Client: My target is the transcriptional regulatory protein DevR (DosR): MVAAGDALLSPGVTRRLIAEFSEHAKQPPSATFSELTDREREVLTLVAEGLTNAEIGERLYMSPATARTHVSRILTKLNARDRTQLVVLAYESGLVRPGWQ

My starting nanobody, numbered sequentially along the chain, is: EVQLVESGGGLVQPGGSLRLSCAASGRTISDANMAWYRQAPGKGRELVAGIYSDGSTYYADSVKGRFTISRDNAKNTLYLQMNSLRPEDTAVYYCVAFYAPDDDDEDFGGSFEAYWGQGTLVTVSS

In silico complex, binder last:
């Protein structure tokens, strides 16, 4: 039985996983995500914090469907297969920092 | 069963133009987000241009103003018009289609299934 990849993502597991990758990865100079709009950067930050589409919508004053569309567009722009890869990219770029600093 | 076949690559002089095509089969591209990526020798794959299912487009800064992405849903084909080509545009160009899964999750949805073409070589050289 195969669960959807992003359905297995929890905030605690996500943060620990990303912290491990961030410790081993050198931060690239392309931390700007220049192809993302400002709104897409805000959404990516909240994805990296483990928020659901509904939680993103509540935080950013948009519907859950609109939040999902932004996630989809970010995935497309960054050539990422799922939210897990987005979290990795967000921490590798320095957009977000691990919770334990 | 989604298949993408790129064509239109070749050798061109600096300042020249090429039009790349990406013919899709197995599924309509009208509900996909589509994009072109390129990979130069010894470098990573980078975004060139994309077009969302709603028709809106986006471009890498390096090609903005020179390249135009478009699609023809009736022909199920994606295009990249490349003008004012430069030697640094030399790369293998890949077409990609991103389709939402049928059972996308309400809470953590937004994921795509990606289908890649095999690539077409563009060489910009005197």
């Amino acid at each position: 039985m195969v669960a959807a990849g992003d359905a297995l993502l929890s905030p605690g597991v996500t943060r620990r996983l990303i912290a491990e990758f961030s410790e081993h990865a050198k931060q690239p100079p392309s931390a700007t995500f220049s192809e993302l709009t400002d709104r897409e950067r805000e959404v990516l930050t909240l994805v990296a914090e483990g928020l659901t589409n509904a939680e993103i919508g509540e935080r950013l004053y948009m519907s859950p469907a609109t939040a999902r569309t932004h996630v989809s567009r970010i995935l497309t722009k960054l050539n990422a297969r799922d939210r897990t890869q987005l979290v990795v990219l967000a921490y590798e770029s320095g957009l977000v920092r691990p919770g334990w600093q | 069963e989604v298949q993408l076949v790129e064509s239109g690559g070749g050798l061109v002089q600096p300042g020249g133009s090429l039009r790349l095509s990406c013919a899709a089969s197995g599924r309509t591209i009208s509900d996909a987000n589509m994009a072109w990526y390129r990979q130069a020798p010894g470098k990573g794959r980078e975004l060139v241009a994309g077009i969302y299912s709603d028709g809106s487009t986006y471009y890498a800064d390096s090609v903005k103003g020179r390249f135009t992405i478009s699609r023809d849903n009736a022909k199920n084909t994606l295009y990249l018009q490349m003008n004012s080509l430069r030697p640094e545009d030399t790369a293998v160009y890949y077409c990609v289609a991103f389709y939402a899964p049928d059972d996308d999750d309400e809470d953590f949805g937004g994921s795509f299934e990606a289908y890649w073409g095999q690539g077409t070589l563009v060489t910009v050289s005197s």

Consultant: Every structure and binding outcome here is predicted from models of the complex, not measured.

Client: Would Y52S+D107Y+G109L+F112H count as affinity maturation?

Consultant: No, it erodes predicted affinity. In the starting binder, Tyr52 rests against the target's Arg73 and Lys77, and Phe112 against its Ser72 and Leu75, while the backbones of Asp107 and Gly109 hydrogen-bond to target Asn53. The variant has no reliable modelled position, and no single change can be blamed.

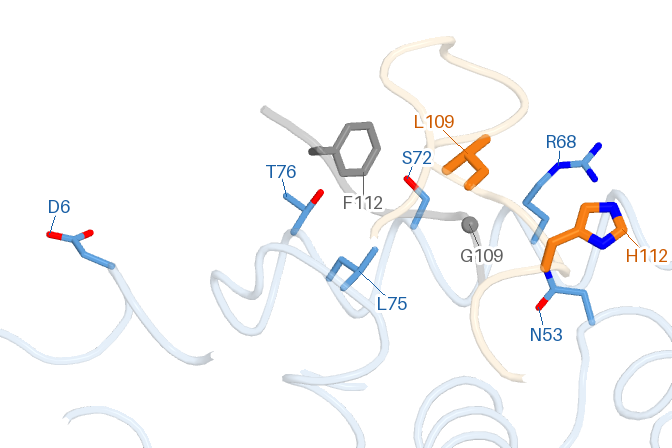
G109L and F112H, with old side chains in gray, new ones in orange, and target residues including Asn53, Ser72 and Leu75 in blue. The close-ups each come from a single predicted structure, whose polar contacts are dashed; a bond that most other predictions lack is treated as absent in the text.

Client: Consider F112E. Does it raise, lower or preserve binding?

Consultant: It lowers predicted binding, and leaves the binder's placement uncertain. Phe112, in CDR3, covers target Ser72 and Leu75, and a charged carboxylate is probably a poor substitute for a ring beside that leucine.

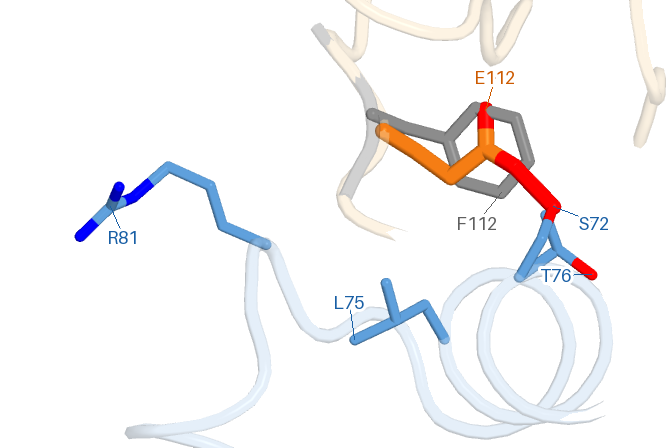
F112E beside target Ser72, Leu75, Thr76 and Arg81.

Client: Should I expect Y58N to boost binding?

Consultant: No, expect about the same. Asparagine at this CDR2 position leans on target Lys77, as tyrosine does. Elsewhere, hydrogen bonds to target Arg73 and Arg81 appear and one to Ser72 disappears, with no net benefit. The starting design stays.

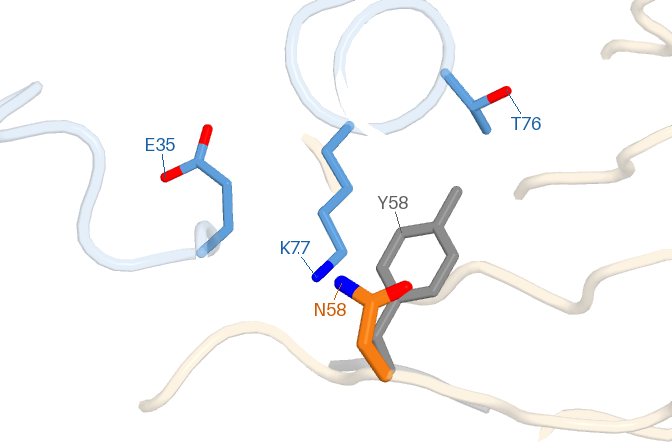
Y58N beside target Glu35, Thr76 and Lys77.

Client: Would you label D107Q a gain, a loss or neutral?

Consultant: Neutral, by prediction. Glutamine keeps this CDR3 residue's packing against target Thr52 and its backbone-to-backbone hydrogen bond with Asn53, though another bond to Asn53 goes. Main-chain pairing depends little on the side chain, which may explain the tolerance. The change is not kept.

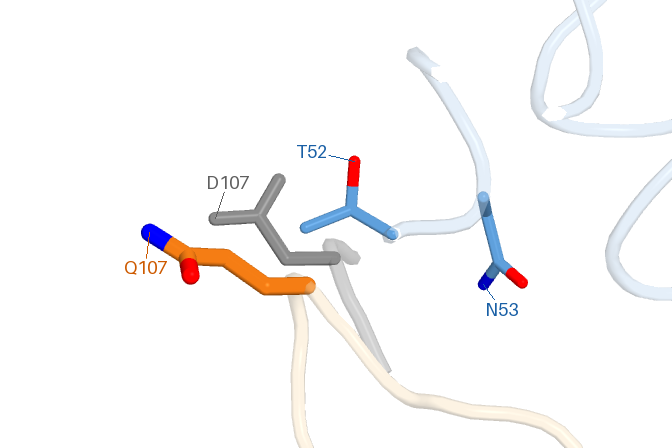
D107Q beside target Thr52 and Asn53.

Client: In which direction does N33H+G109A+S111R+F112Y push binding?

Consultant: Downward, in the prediction. Beforehand, binder Asn33 and Ser111 only graze the target, Gly109 bonds through its backbone to target Asn53 and Arg83, and Phe112 lies on target Ser72 and Leu75. Every replacement is larger, so crowding is plausible, but there is no trustworthy complex to confirm it.

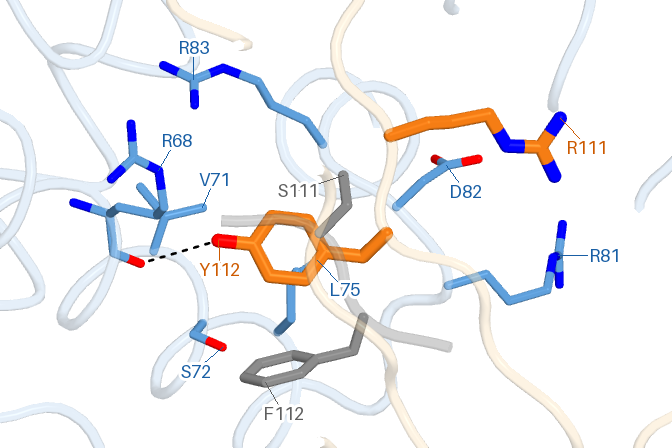
F112Y and S111R near target Ser72, Leu75, Arg81 and Asp82.

Client: Would A114I be an affinity-maturing change?

Consultant: Yes, predicted affinity rises greatly. Ala114 in CDR3 has no lasting contact, whereas isoleucine reaches target Arg81. Arginine's charged tip sits on a hydrocarbon stem, which plausibly suits a branched, nonpolar neighbour. Binder Asn33 and Ser56 also gain hydrogen bonds to target Ser72 and Arg73, respectively, and Phe98 meets target Asn79, while Gly110 loses its bond to Ser72. This becomes the best design so far.

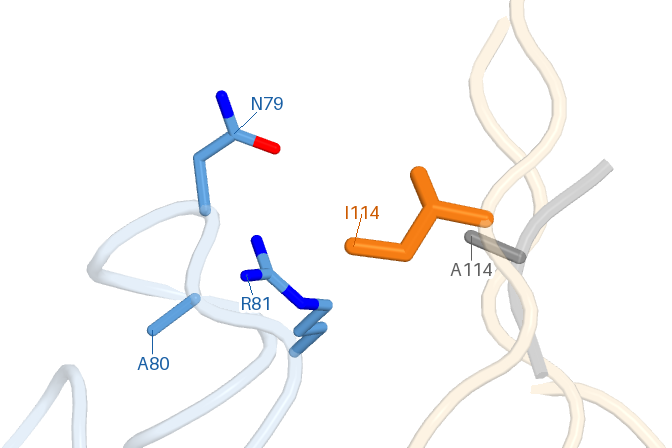
A114I beside target Asn79, Ala80 and Arg81.

Client: On that background, does N33T+Y52D+E106Y+S111K raise, lower or preserve binding?

Consultant: It lowers predicted binding sharply. Before the changes, binder Asn33 in CDR1 hydrogen-bonds to target Ser72 and Thr76, Tyr52 lies against Arg73 and Thr76, and Glu106 bonds to Asn53 and Ala65. The variant cannot be placed dependably. Losing the ring at 52 may matter, but this round does not isolate it.

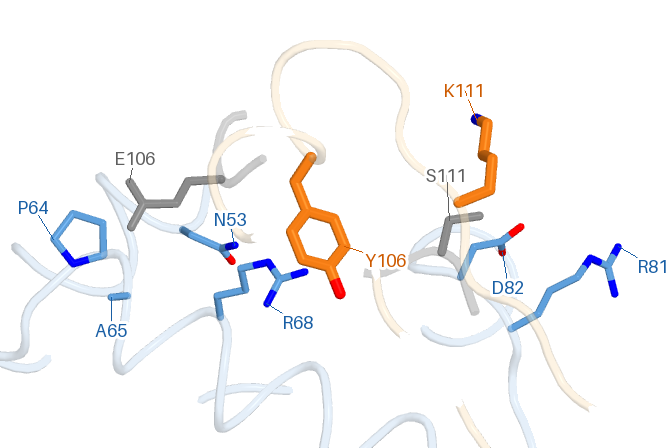
E106Y and S111K laid onto the earlier design's pose, near target Asn53, Ala65, Arg81 and Asp82.

Client: Should I expect a boost from G109Q?

Consultant: No, expect no real change. Gly109 in CDR3 now only brushes target Asn53 and Arg83, and glutamine finds no steady partner. There seems to be room for a side chain, but this one adds nothing, so glycine stays.

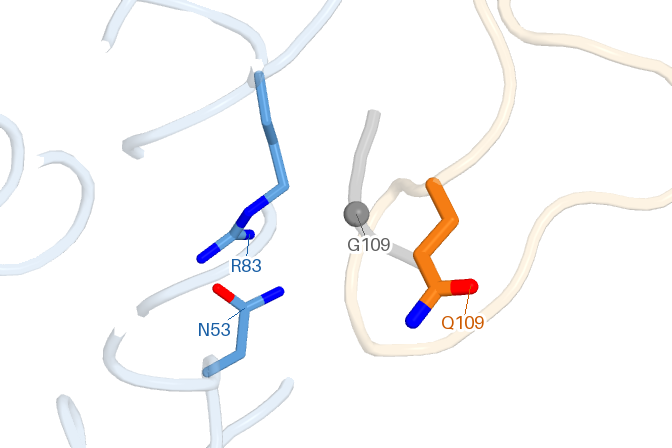
G109Q near target Asn53 and Arg83.

Client: Is Y52F a gain, a loss or neutral?

Consultant: A predicted gain. The CDR2 ring keeps its contact with target Arg73 and Thr76 and now engages Lys77 too. Without the hydroxyl, it may settle better against the nonpolar portions of those side chains. Phe52 joins Ile114 in the best design so far.

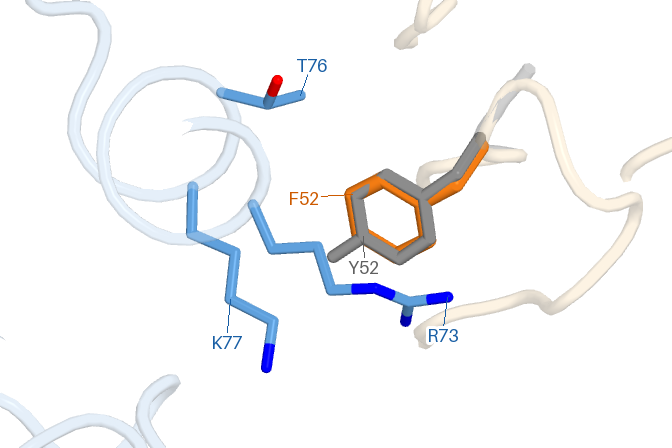
Y52F beside target Arg73, Thr76 and Lys77.

Client: Which way does Y58Q push binding?

Consultant: Steeply downward, by prediction. Binder Tyr58 lies against target Glu35 and Lys77, and with glutamine no convincing complex emerges. Yet asparagine is tolerated here in the starting design, so a simple need for a ring cannot be the whole story. The background may matter, but the contacts do not settle it.

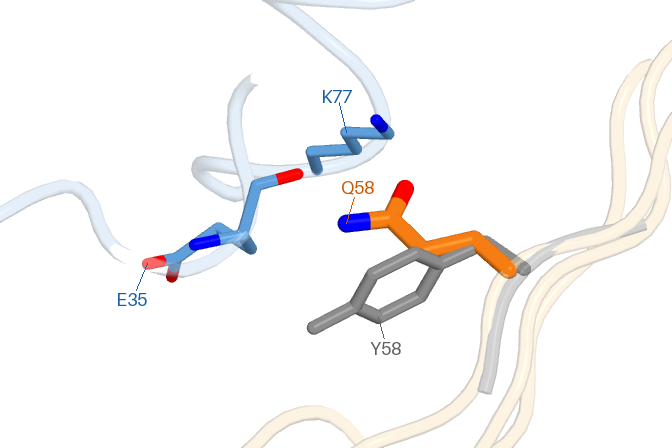
Y58Q laid onto the earlier design's pose, beside target Glu35 and Lys77.

Client: Would S111R mature affinity?

Consultant: No, it severely erodes predicted affinity. Ser111 in CDR3 skims target Leu75, Arg81 and Asp82. Arginine presses against Arg81, bringing like charges together, and the repulsion probably outweighs the added packing.

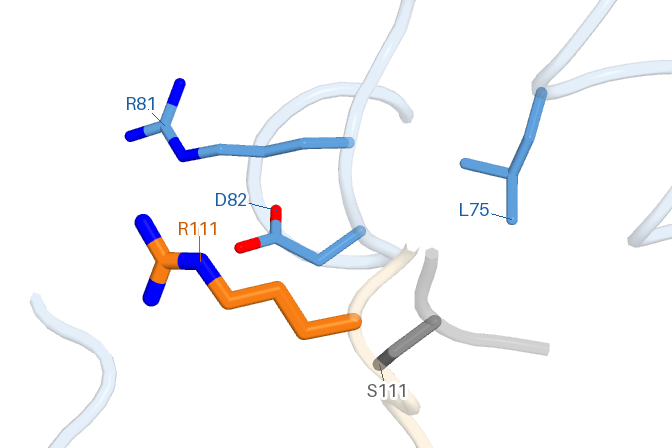
S111R beside target Leu75, Arg81 and Asp82.

Client: Consider N33L+F52W+F108T+I114S. Is binding raised, lowered or preserved?

Consultant: Lowered a great deal, the prediction says. Leucine cannot make binder Asn33's side-chain hydrogen bonds, and tryptophan enlarges the ring at 52. The other changes shrink Phe108, which sits on target Thr52 and Arg83, and Ile114, which sits on target Arg81. Any could contribute, and the variant's arrangement is unresolved.

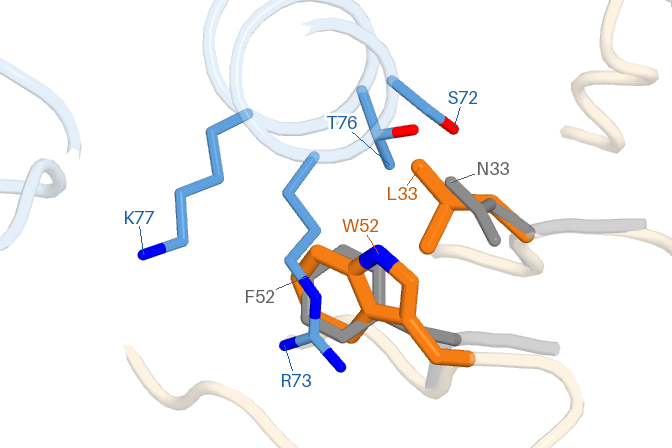
F52W and N33L laid onto the earlier design's pose, near target Ser72, Arg73, Thr76 and Lys77.

Client: Should I expect F52E to boost binding?

Consultant: No, expect a large decline. Glutamate might seem a match for target Arg73 and Lys77, but it removes the ring spanning them and Thr76. No credible complex results, suggesting that this patch values packing above opposite charge.

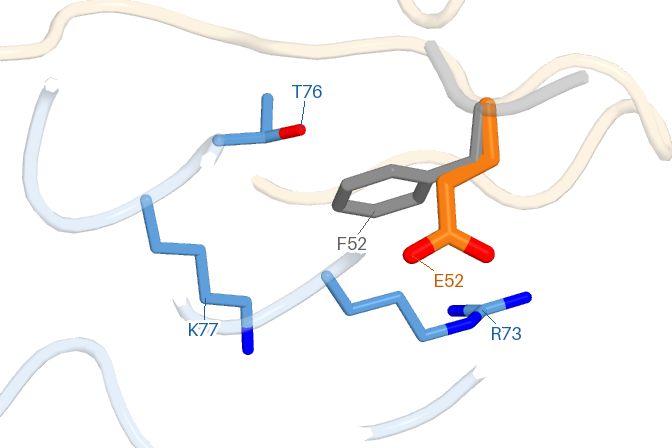
F52E laid onto the earlier design's pose, beside target Arg73, Thr76 and Lys77.

Client: How would you label S111F: gain, loss or neutral?

Consultant: A predicted loss. Phenylalanine replaces serine's glancing contact with packing against target Asp82, whose carboxylate probably prefers water. Since arginine also fares poorly, the position appears to favor a small residue.

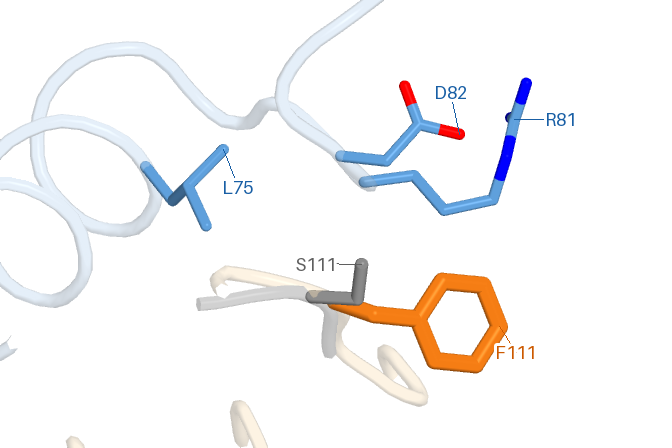
S111F beside target Leu75, Arg81 and Asp82.

Client: In which direction does F98T move binding?

Consultant: Far downward, as modelled. Phe98 in CDR3 rests on target Thr76 and Asn79, while threonine scarcely reaches Thr76. The shorter side chain probably leaves a gap in the interface.

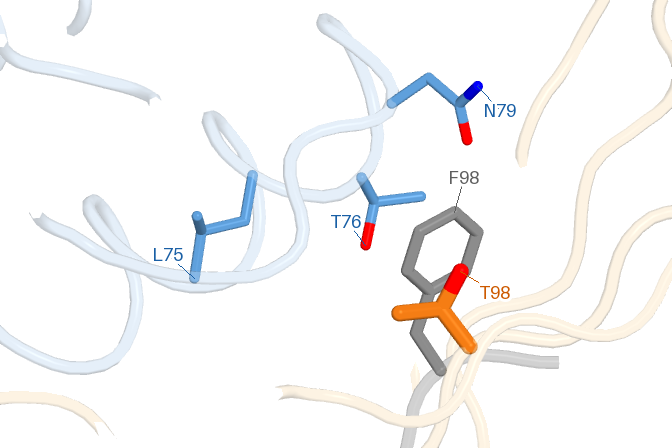
F98T near target Leu75, Thr76 and Asn79.

Client: Would D54E+S56D+D104Q+F112W be considered affinity-maturing?

Consultant: Yes, it improves predicted affinity. In CDR2, Glu54 keeps the salt bridge to target Arg73, and Asp56 replaces serine's hydrogen bond with packing and its own salt bridge to that arginine. In CDR3, Trp112 retains phenylalanine's contacts and adds packing against target Arg81. Gln104 still touches target Arg68 but gives up a salt bridge, and binder Asn33 loses its bond to Ser72. The credit cannot be divided, and the whole set enters the best design so far.

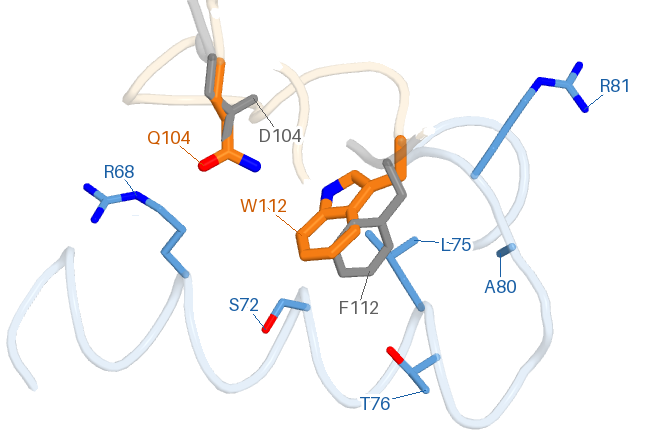
F112W and D104Q near target Arg68, Ser72, Leu75 and Arg81.

Client: Does Y58F+F98W+Q104S+S111N raise, lower or preserve binding?

Consultant: It lowers predicted binding. Binder Trp98 adds a hydrogen bond to the backbone of target Ala80, but Ser104 lets go of Arg68, and Phe58 trades Glu35 for Thr76. Asn111 remains marginal. Nearby, binder Asp107 gains a bond to target Asn53 while Phe108 leaves Thr52. The lost packing may outweigh the new bonds, though no one change is isolated.

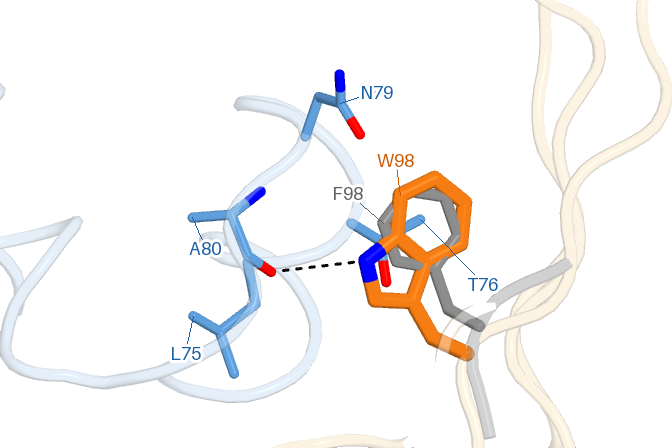
F98W beside target Leu75, Thr76, Asn79 and Ala80.

Client: With Glu54 and Asp56 in the binder, should I expect F52E to boost binding?

Consultant: No, expect a steep decline again. Glu52 does form a salt bridge with target Arg73, but loses the ring's contacts with Thr76 and Lys77. Binder Glu54 also loses its bridge, and Asp56 and Asn33 lose packing. The acids seem to compete for one arginine, so the new bridge merely replaces an old one.

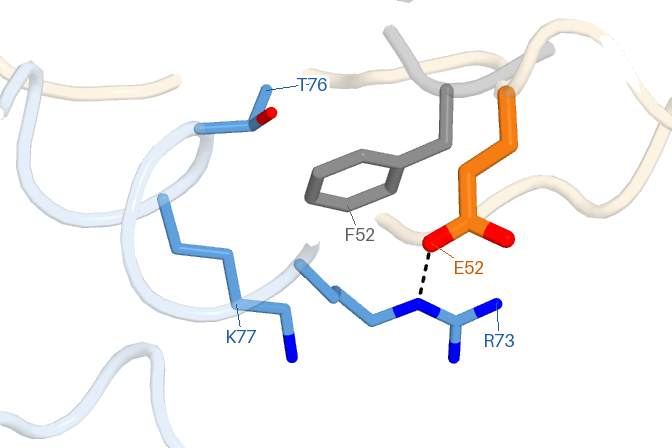
F52E beside target Arg73, Thr76 and Lys77.

Client: Which design is best overall?

Consultant: The one carrying Y52F+D54E+S56D+D104Q+F112W+A114I. It is predicted to bind far better than the start, with a confidently modelled interface.

Its sequence is: EVQLVESGGGLVQPGGSLRLSCAASGRTISDANMAWYRQAPGKGRELVAGIFSEGDTYYADSVKGRFTISRDNAKNTLYLQMNSLRPEDTAVYYCVAFYAPDDQDEDFGGSWEIYWGQGTLVTVSS

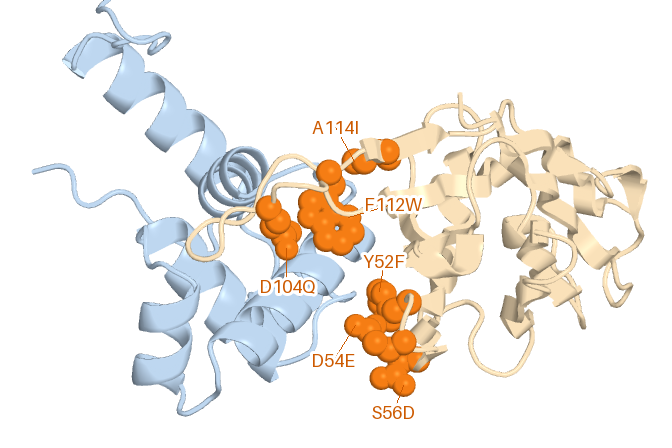
The whole final complex, with the target in pale blue, the binder in pale orange and side chains that differ from the start as orange spheres.

Client: What does this target want from a binder?

Consultant: The predictions favor nonpolar packing along the target's stretch from Ser72 to Arg81, despite its positive charges. The clearest evidence is for binder Phe52 against Arg73, Thr76 and Lys77, Phe98 against Thr76 and Asn79, and Ile114 against Arg81. Acids at binder positions 54 and 56, facing target Arg73, are favored as a set with Gln104 and with Trp112 over target Leu75.

Around these, the binder's framework Tyr37 hydrogen-bonds to the target backbone, and Asn33 to target Thr76. The backbone at binder positions 106 and 107 holds target Asn53, and Phe108 covers target Thr52 and Arg83. Tyrosine is the safer choice at binder position 58, where replacements give mixed results.

The predictions disfavor glutamate in place of the rings at 52 or 112, shrinking 98 to threonine, and bulk at 111, especially with positive charge. Complementary charge appears useful beside the aromatic contacts, but not as a replacement for them.